Interviewer: What is the target, and where is the binder meant to sit?

Designer: It is a thioesterase from Actinomycetes. The binder, a nanobody, is modelled against a helix, a neighbouring strand and the loop joining them. Every structure and binding outcome here is computed, with nothing measured.

Interviewer: The target sequence is: MHPDARSSWFWIPHPRRAPKFRLVCFAHAGGAATHFSALSTALPPDTELWAAQLPGRFVRHREPPPTSLPELVAQMTDVLRSAADPEVPMALLGQSFGGLLAAEVARQLEPGLPVLALAVLSASPPHLLTSIPAITREEVPDLLLRTDGGAQEILDSAEFRDVVLNRVWTDLELLRQVPVVERPTLRCPVHAIAGTHDSEIGTAEMAQWQQYTESVFTMNELPAPHLIASAHAAELSDIVTELLRADLATCWNNHPVHQTEGR

The starting nanobody, numbered sequentially along its chain, is: QVQLVESGGGLVQAGGSLRLSCAASGSISGAHSVGWYRQAPGKQRELVAAIYRRGIISYADSVKGRFTLSRDNAKNTVYLQMNSLKPEDTAVYYCNVNIRRNYWGQGTQVTVSS

Predicted structure:
């Protein structure tokens, strides 16, 4: 019965008997937890992927959709805290909308639970979210066509078009609630990963995530479109695994040890 | 702790050049990134140029072709060569080095007169 709360909020495609890492993943706007299936398959056996499942969609369609970003973040944070294992460091990974959601979850976790790292894929840092207030509901189909290679098939389906558009719109409404002018810093490493074929956000914008951590920041590129996790799962697995192992060896094992005068 | 001291700022006429230097108090050869940010009055701090590991170099679109970032690991120094300066380049320029944590200098003023 206790696993029901965790299975409701997080899907675990490949449960591991003795993981060294837990990688908690947050999808792009309107995206399903299954978007991370390929990444989960590509990850080494020591890494267990947890994919977030938001209320009001897919297996949780009977629940009301979220309307408050702070409440959504608090709910996911509570589940992750209750599931925490001191022997299994937790890292967060978010793509696009999910990158901003993951950053908010990391910020709320840090006072009571160390976060190994935050990886952000194809996600504008909060201070660059200036275009979201201008996007209308009528513009959502064009946004999907620019960001999701499978969008045309969905938009051509009279059966699914409105459901998907409503889901994306819900996530855009949540995104508007991210504090745009604030630069709260994380204590964990932040890893930015850009797709060099992404027409919406480039390496220069992704690099500005550096201002959101007091710790290690890395900038990484893949020859990928906007949705990196499905298009380049193997390469993403390689980069993320390398970065998490380095973080474990250098930052995590020294936590909460402070070795500089200017911390 | 790494201390960063910027120099080379000042007043220059449009079309002119400046070279900014940033001396680090410790080795920068293992840094995840070295670079420069700038902040104009009333604006948010923005990336100007940075060198990251794996050969990634990033420049803001507004400075591409005019600014060149370089470093000298033996001297623990980061440079920004700024050519064809414009009034829009007027800002406080901050050196940034990420090595185990994120370090910032105190900033140097660059003022470009029309």
């Amino acid at each position: 019965m206790h696993p029901d709360a965790r299975s409701s909020w997080f899907w675990i495609p490949h449960p591991r008997r003795a993981p060294k890492f837990r990688l908690v993943c947050f999808a792009h706007a309107g995206g399903a937890a299954t978007h991370f299936s390929a990444l989960s398959t590509a990850l080494p056996p020591d890494t267990e992927l947890w994919a977030a499942q938001l209320p009001g969609r897919f297996v949780r369609h009977r629940e009301p959709p979220p309307t408050s970003l702070p409440e959504l973040v608090a709910q996911m944070t509570d589940v992750l805290r209750s599931a925490a294992d001191p022997e299994v460091p937790m890292a967060l990974l978010g793509q696009s909308f999910g990158g901003l959601l993951a950053a908010e979850v990391a910020r709320q976790l840090e006072p009571g639970l160390p976060v190994l790292a935050l990886a952000v894929l194809s996600a504008s840092p909060p201070h660059l979210l200036t275009s979201i207030p201008a996007i209308t509901r009528e513009e959502v189909p064009d946004l999907l066509l620019r960001t999701d290679g499978g969008a045309q098939e969905i938009l051509d389906s009279a059966e699914f078009r409105d459901v998907v558009l409503n889901r994306v719109w819900t996530d855009l409404e949540l995104l508007r609630q991210v504090p745009v002018v604030e630069r709260p810093t994380l204590r964990c490493p932040v890893h930015a990963i850009a797709g060099t074929h992404d027409s919406e956000i480039g390496t220069a914008e992704m690099a500005q995530w550096q201002q959101y951590t007091e710790s290690v920041f890395t900038m990484n590129e893949l020859p990928a479109p906007h949705l990196i996790a499905s298009a380049h799962a193997a390469e993403l697995s390689d980069i993320v695994t390398e970065l998490l192992r380095a973080d474990l060896a250098t930052c995590w094992n020294n936590h909460p040890v402070h070795q500089t005068e200017g911390r | 702790q790494v201390q960063l001291v910027e120099s080379g700022g000042g007043l220059v006429q449009a079309g002119g050049s400046l070279r900014l230097s940033c001396a680090a108090s410790g080795s920068i050869s293992g840094a995840h990134s070295v670079g420069w940010y700038r902040q104009a009055p009333g604006k948010q701090r923005e990336l100007v140029a940075a060198i990251y590991r794996r050969g990634i170099i990033s420049y803001a679109d507004s400075v591409k072709g005019r600014f060149t970032l370089s470093r000298d690991n033996a001297k623990n120094t980061v440079y920004l060569q700024m050519n064809s300066l414009k009034p829009e380049d007027t800002a406080v320029y901050y050196c940034n080095v990420n090595i185990r944590r994120n370090y910032w200098g105190q900033g140097t003023q660059v003022t470009v007169s029309s």

Its CDR3 residue Ile99 has no stable contact with the target. Is predicted binding impaired by p.Ile99Asp?

Designer: Yes, impaired, so Ile99 stays. The aspartate only grazes target Val216, and the contacts don't explain the decline.

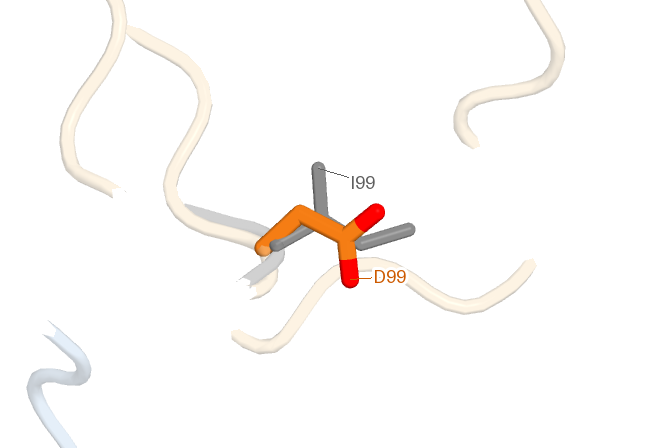
The p.Ile99Asp change, old side chain gray and new orange; target residues, blue in close-ups, are too distant to appear. Throughout, dashed lines are the polar contacts of just the one model drawn; a bond that most other predictions lack is treated as absent in the text.

Interviewer: Ser33 in CDR1 hydrogen-bonds to target Gln210. Is the p.Ser33Pro variant predicted to bind more strongly?

Designer: No, far more weakly, with no reliable pose. Proline removes the hydroxyl and constrains the backbone, and either could matter.

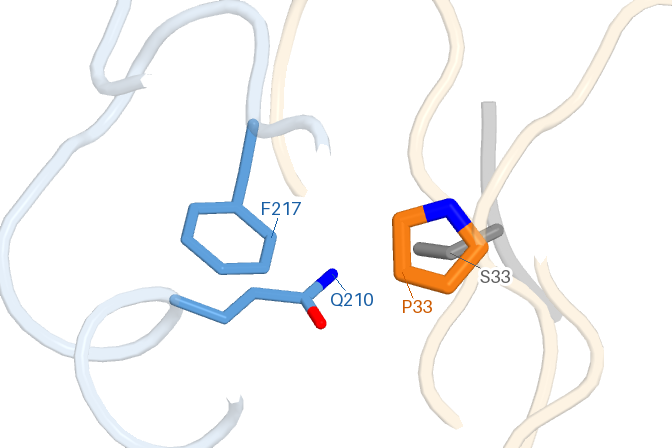
The p.Ser33Pro variant laid onto the earlier pose, with target Gln210 and Phe217.

Interviewer: Asn102 in CDR3 hydrogen-bonds to target Gln210, Thr213 and Glu214, largely through their backbone. I put it to you that p.Asn102Pro would impair recognition. True?

Designer: True, predicted recognition suffers greatly, and the binder can't be placed with confidence. Proline has neither a side-chain amide nor a backbone NH, so it probably cannot sustain that network.

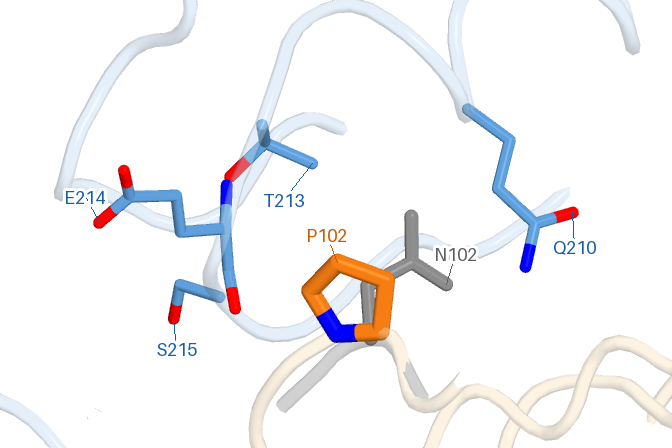
The p.Asn102Pro variant laid onto the earlier pose, with target Gln210, Thr213, Glu214 and Ser215.

Interviewer: Asn98 in CDR3 hydrogen-bonds to the backbone of target Ser215 and Phe217 and rests against Val216. Is modelled binding better with p.Asn98Thr?

Designer: No, far worse. Threonine still meets Val216 and bonds to target Gln210, but the backbone bonds disappear. They likely need the reach of asparagine's amide, which both donates and accepts hydrogen bonds.

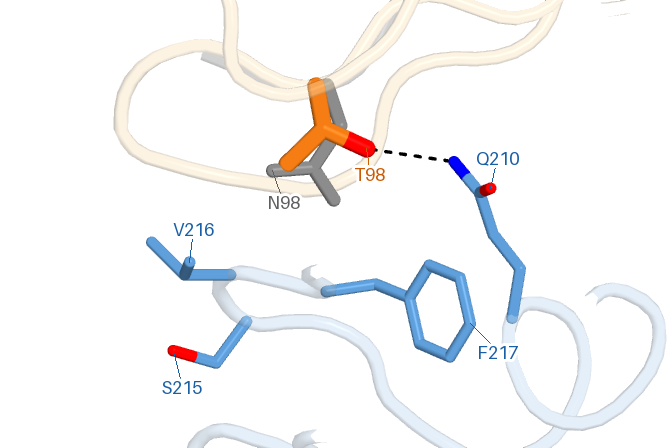
The p.Asn98Thr change beside target Gln210, Ser215, Val216 and Phe217.

Interviewer: Tyr52 in CDR2 lies against target Ala207, Phe217 and Met219. Is predicted binding impaired by p.Tyr52Val?

Designer: Yes, severely, and no trustworthy pose emerges. Valine is hydrophobic but probably too short to cover this patch spanning helix and strand.

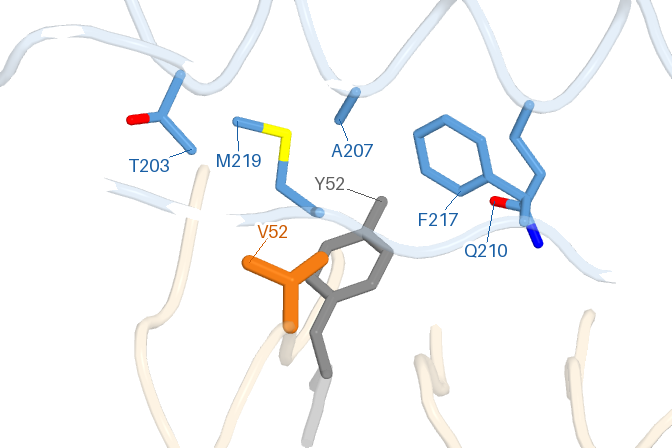
The p.Tyr52Val change with target Ala207, Phe217 and Met219.

Interviewer: Tyr103 in CDR3 makes no consistent target contact. Is the p.Tyr103Met variant predicted to bind more strongly?

Designer: Yes, it appears to, and it becomes the best design so far. Methionine makes no consistent contact either. Framework Gln44 gains a hydrogen bond to the backbone of target Val180, so the benefit may be indirect.

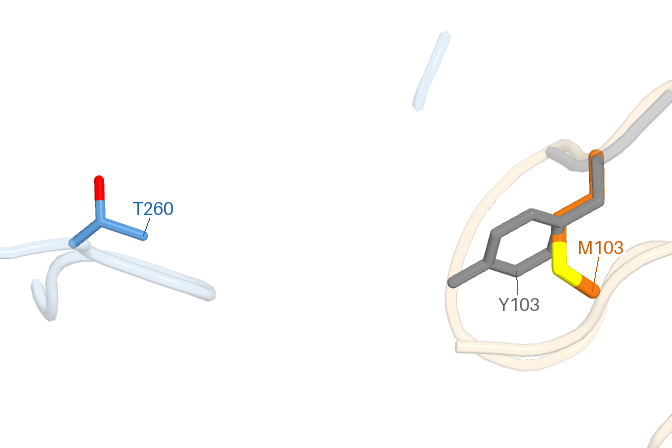
The p.Tyr103Met change with target Thr260.

Interviewer: His32 in CDR1 touches target Val216 and Thr218, while binder Tyr52 covers the hydrophobic patch. Suppose I say that adding p.His32Asn/p.Tyr52Phe would impair recognition. True?

Designer: Not true; predicted recognition improves, and both changes carry forward. Phe52 keeps target Ala207, Phe217 and Met219, suggesting the ring suffices without its hydroxyl, while Asn32 only brushes Val216 through Thr218. Binder Arg101 gains contact with target Ser215, though binder Gln44 leaves target His127 and binder Arg45 loses its backbone bond to target Gln211. Neither change can be credited alone.

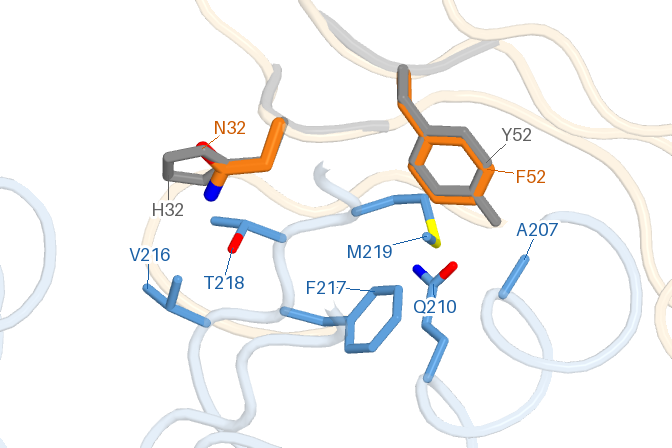
The p.His32Asn/p.Tyr52Phe changes with target Ala207, Val216, Phe217, Thr218 and Met219.

Interviewer: Binder Ile99 now lightly touches target Val216. In this setting, is modelled binding better with p.Ile99Asp?

Designer: No, worse again. Aspartate keeps that faint touch, but binder Arg101 loses target Ser215. A negative charge here may unsettle CDR3 in both settings.

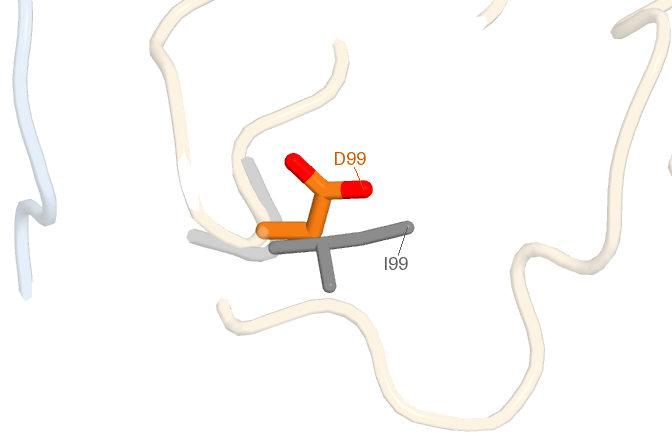
The p.Ile99Asp change, with no target residue near enough to draw.

Interviewer: Binder Asn98 still holds the target backbone at Ser215 and Phe217. Is predicted binding impaired by p.Asn98Tyr?

Designer: Yes, greatly, leaving no dependable pose. With threonine also faring badly, the likely requirement is asparagine's particular geometry, which neither a short hydroxyl side chain nor a bulky ring reproduces.

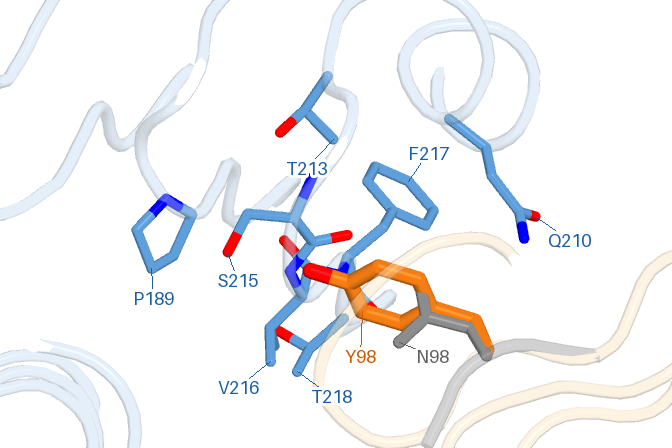
The p.Asn98Tyr variant laid onto the earlier pose, with target Gln210 and Ser215 through Thr218.

Interviewer: Binder Ser33 retains its bond to target Gln210. Is the p.Ser33Arg variant predicted to bind more strongly?

Designer: No, far more weakly, and its placement is uncertain. Arginine can donate hydrogen bonds but is much longer. Taken with proline, this suggests the position needs something small and polar.

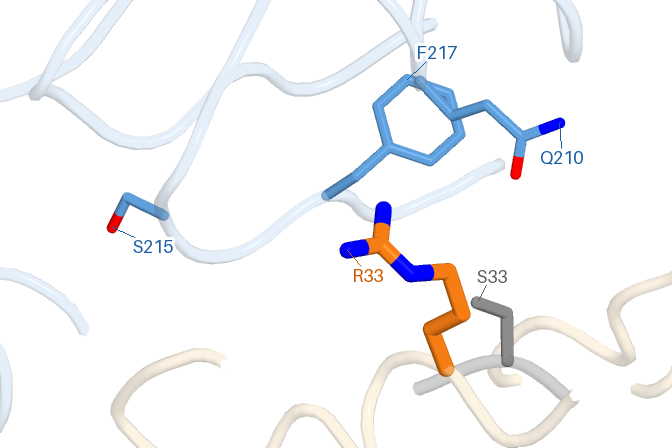
The p.Ser33Arg change near target Gln210, Ser215 and Phe217.

Interviewer: Ile56 in CDR2 lies along target Met219, Asn220 and Glu221. Is it true that p.Ile56Tyr would impair recognition?

Designer: True, predicted recognition falls sharply. Tyrosine keeps only Glu221. Binder Trp104 gains contact with target Gln211, while binder Arg101 loses target Ser215. The compact, branched isoleucine probably fits this strand better than a long aromatic side chain.

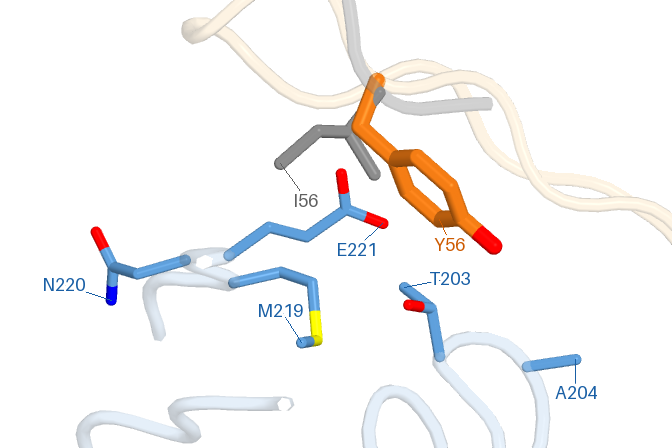
The p.Ile56Tyr change with target Met219, Asn220 and Glu221.

Interviewer: Ser58 in CDR2 just skims target Thr203, Ala204 and Ala207. Is modelled binding better with p.Ser58Val?

Designer: Yes, better, making this the best design so far. Valine settles against Thr203 and Ala204, although binder Arg101 loses target Ser215. Its methyl groups plausibly suit those of the two small helix residues better than a hydroxyl does.

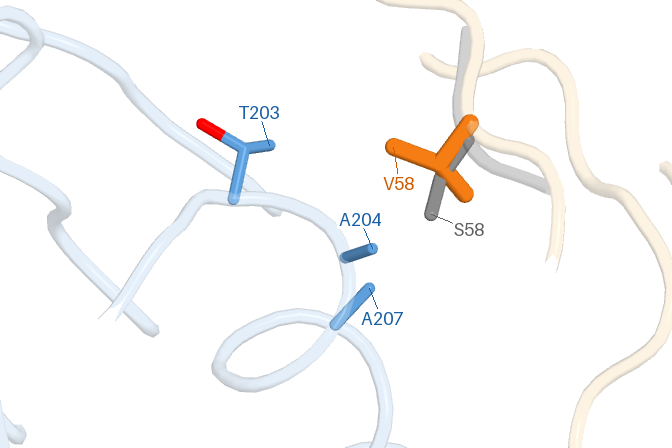
The p.Ser58Val change beside target Thr203, Ala204 and Ala207.

Interviewer: Binder Asn102 now hydrogen-bonds to target Gln210, Thr213, Glu214 and Ser215. Is predicted binding impaired by p.Asn102Arg?

Designer: Yes, heavily. Arginine forms a salt bridge with Glu214 and touches target Gln211, but the hydrogen-bond network goes and the pose shifts. Binder Tyr37, Gln44 and Asn98 lose contacts with target Gln211, Arg183 and Phe217, respectively. As with proline, losing the short amide is the likely cost, and a charge pair doesn't appear to repay it.

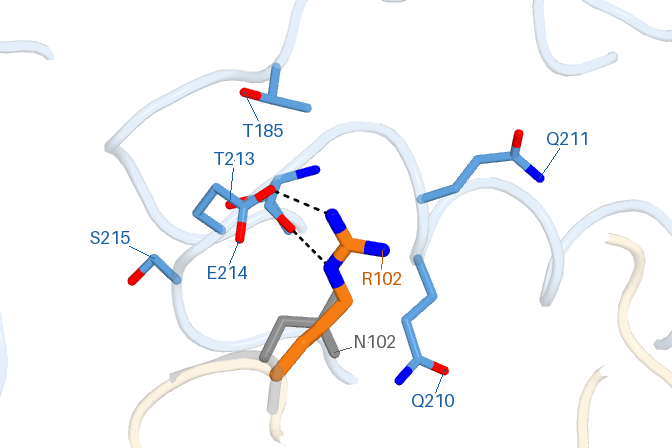
The p.Asn102Arg change with target Gln210, Gln211, Thr213, Glu214 and Ser215.

Interviewer: Binder Asn32 brushes target Val216 through Thr218, and Arg54 in CDR2 forms a salt bridge with target Glu242. Is the p.Asn32Ile/p.Arg54Gln variant predicted to bind more strongly?

Designer: No, it appears to bind more weakly, so neither change stays. Ile32 rests on Val216 and Thr218, but Gln54 has no lasting contact, and binder Asn98 loses its bond and packing with target Phe217. The missing salt bridge, the disturbed Asn98 or both could be responsible.

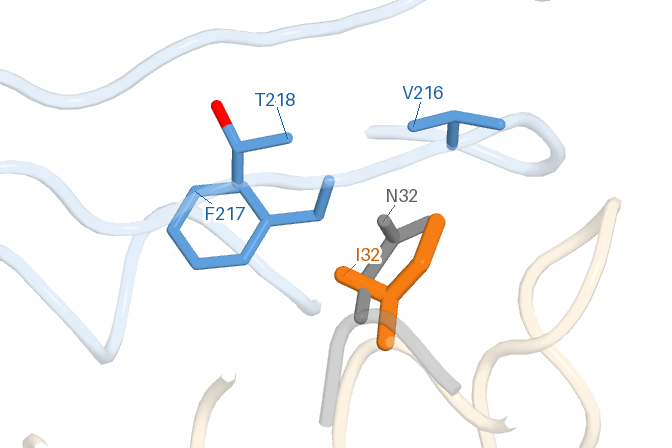
The p.Asn32Ile change with target Val216, Phe217 and Thr218.

Interviewer: Arg100 in CDR3 has glancing contact with target Ser215, Val216 and Thr250. Is modelled binding better with p.Arg100His?

Designer: No, about the same, and Arg100 stays. Histidine still grazes Ser215 and Val216, suggesting that neither side chain contributes much.

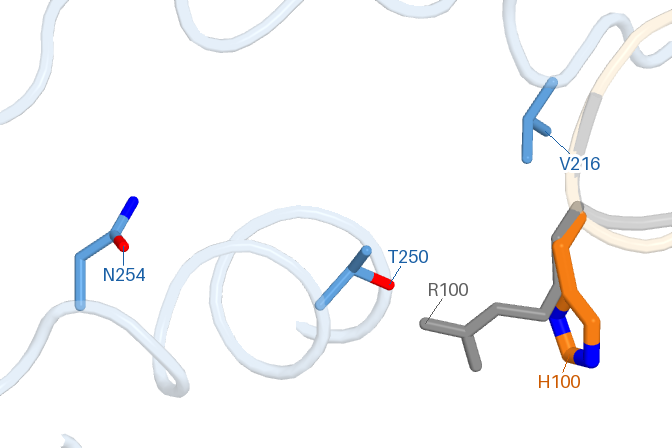
The p.Arg100His change near target Val216, Thr250 and Asn254.

Interviewer: Which design comes out best overall?

Designer: The one carrying p.His32Asn/p.Tyr52Phe/p.Ser58Val/p.Tyr103Met. It is predicted to bind far better than the start, with a confidently modelled interface.

Its sequence is: QVQLVESGGGLVQAGGSLRLSCAASGSISGANSVGWYRQAPGKQRELVAAIFRRGIIVYADSVKGRFTLSRDNAKNTVYLQMNSLKPEDTAVYYCNVNIRRNMWGQGTQVTVSS

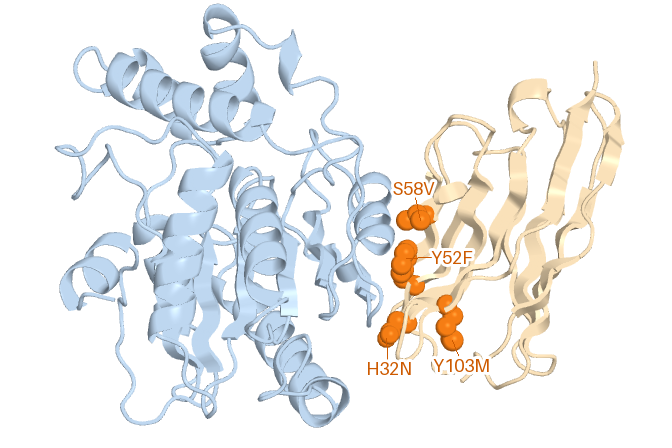
The final complex, target pale blue and binder pale orange, with side chains that differ from the start as orange spheres.

Interviewer: What does this target want from a binder?

Designer: The predictions favor a centre of short polar side chains. Binder Ser33 and Asn96, joined by Tyr37, hydrogen-bond to target Gln210, while binder Asn98 and Asn102 hold the target's backbone around the loop.

Beside that centre, they favor hydrophobic side chains of fitting size: an aromatic ring at binder position 52 over target Ala207, Phe217 and Met219, isoleucine at 56 along the strand, and valine at 58 against the helix. Binder Met103 is also favored, for unclear reasons, and Arg54's salt bridge to target Glu242 may be worth keeping.

They argue against proline or arginine at binder positions 33 and 102, replacing Asn98, shrinking 52 to valine, enlarging 56 to tyrosine, and placing aspartate at 99.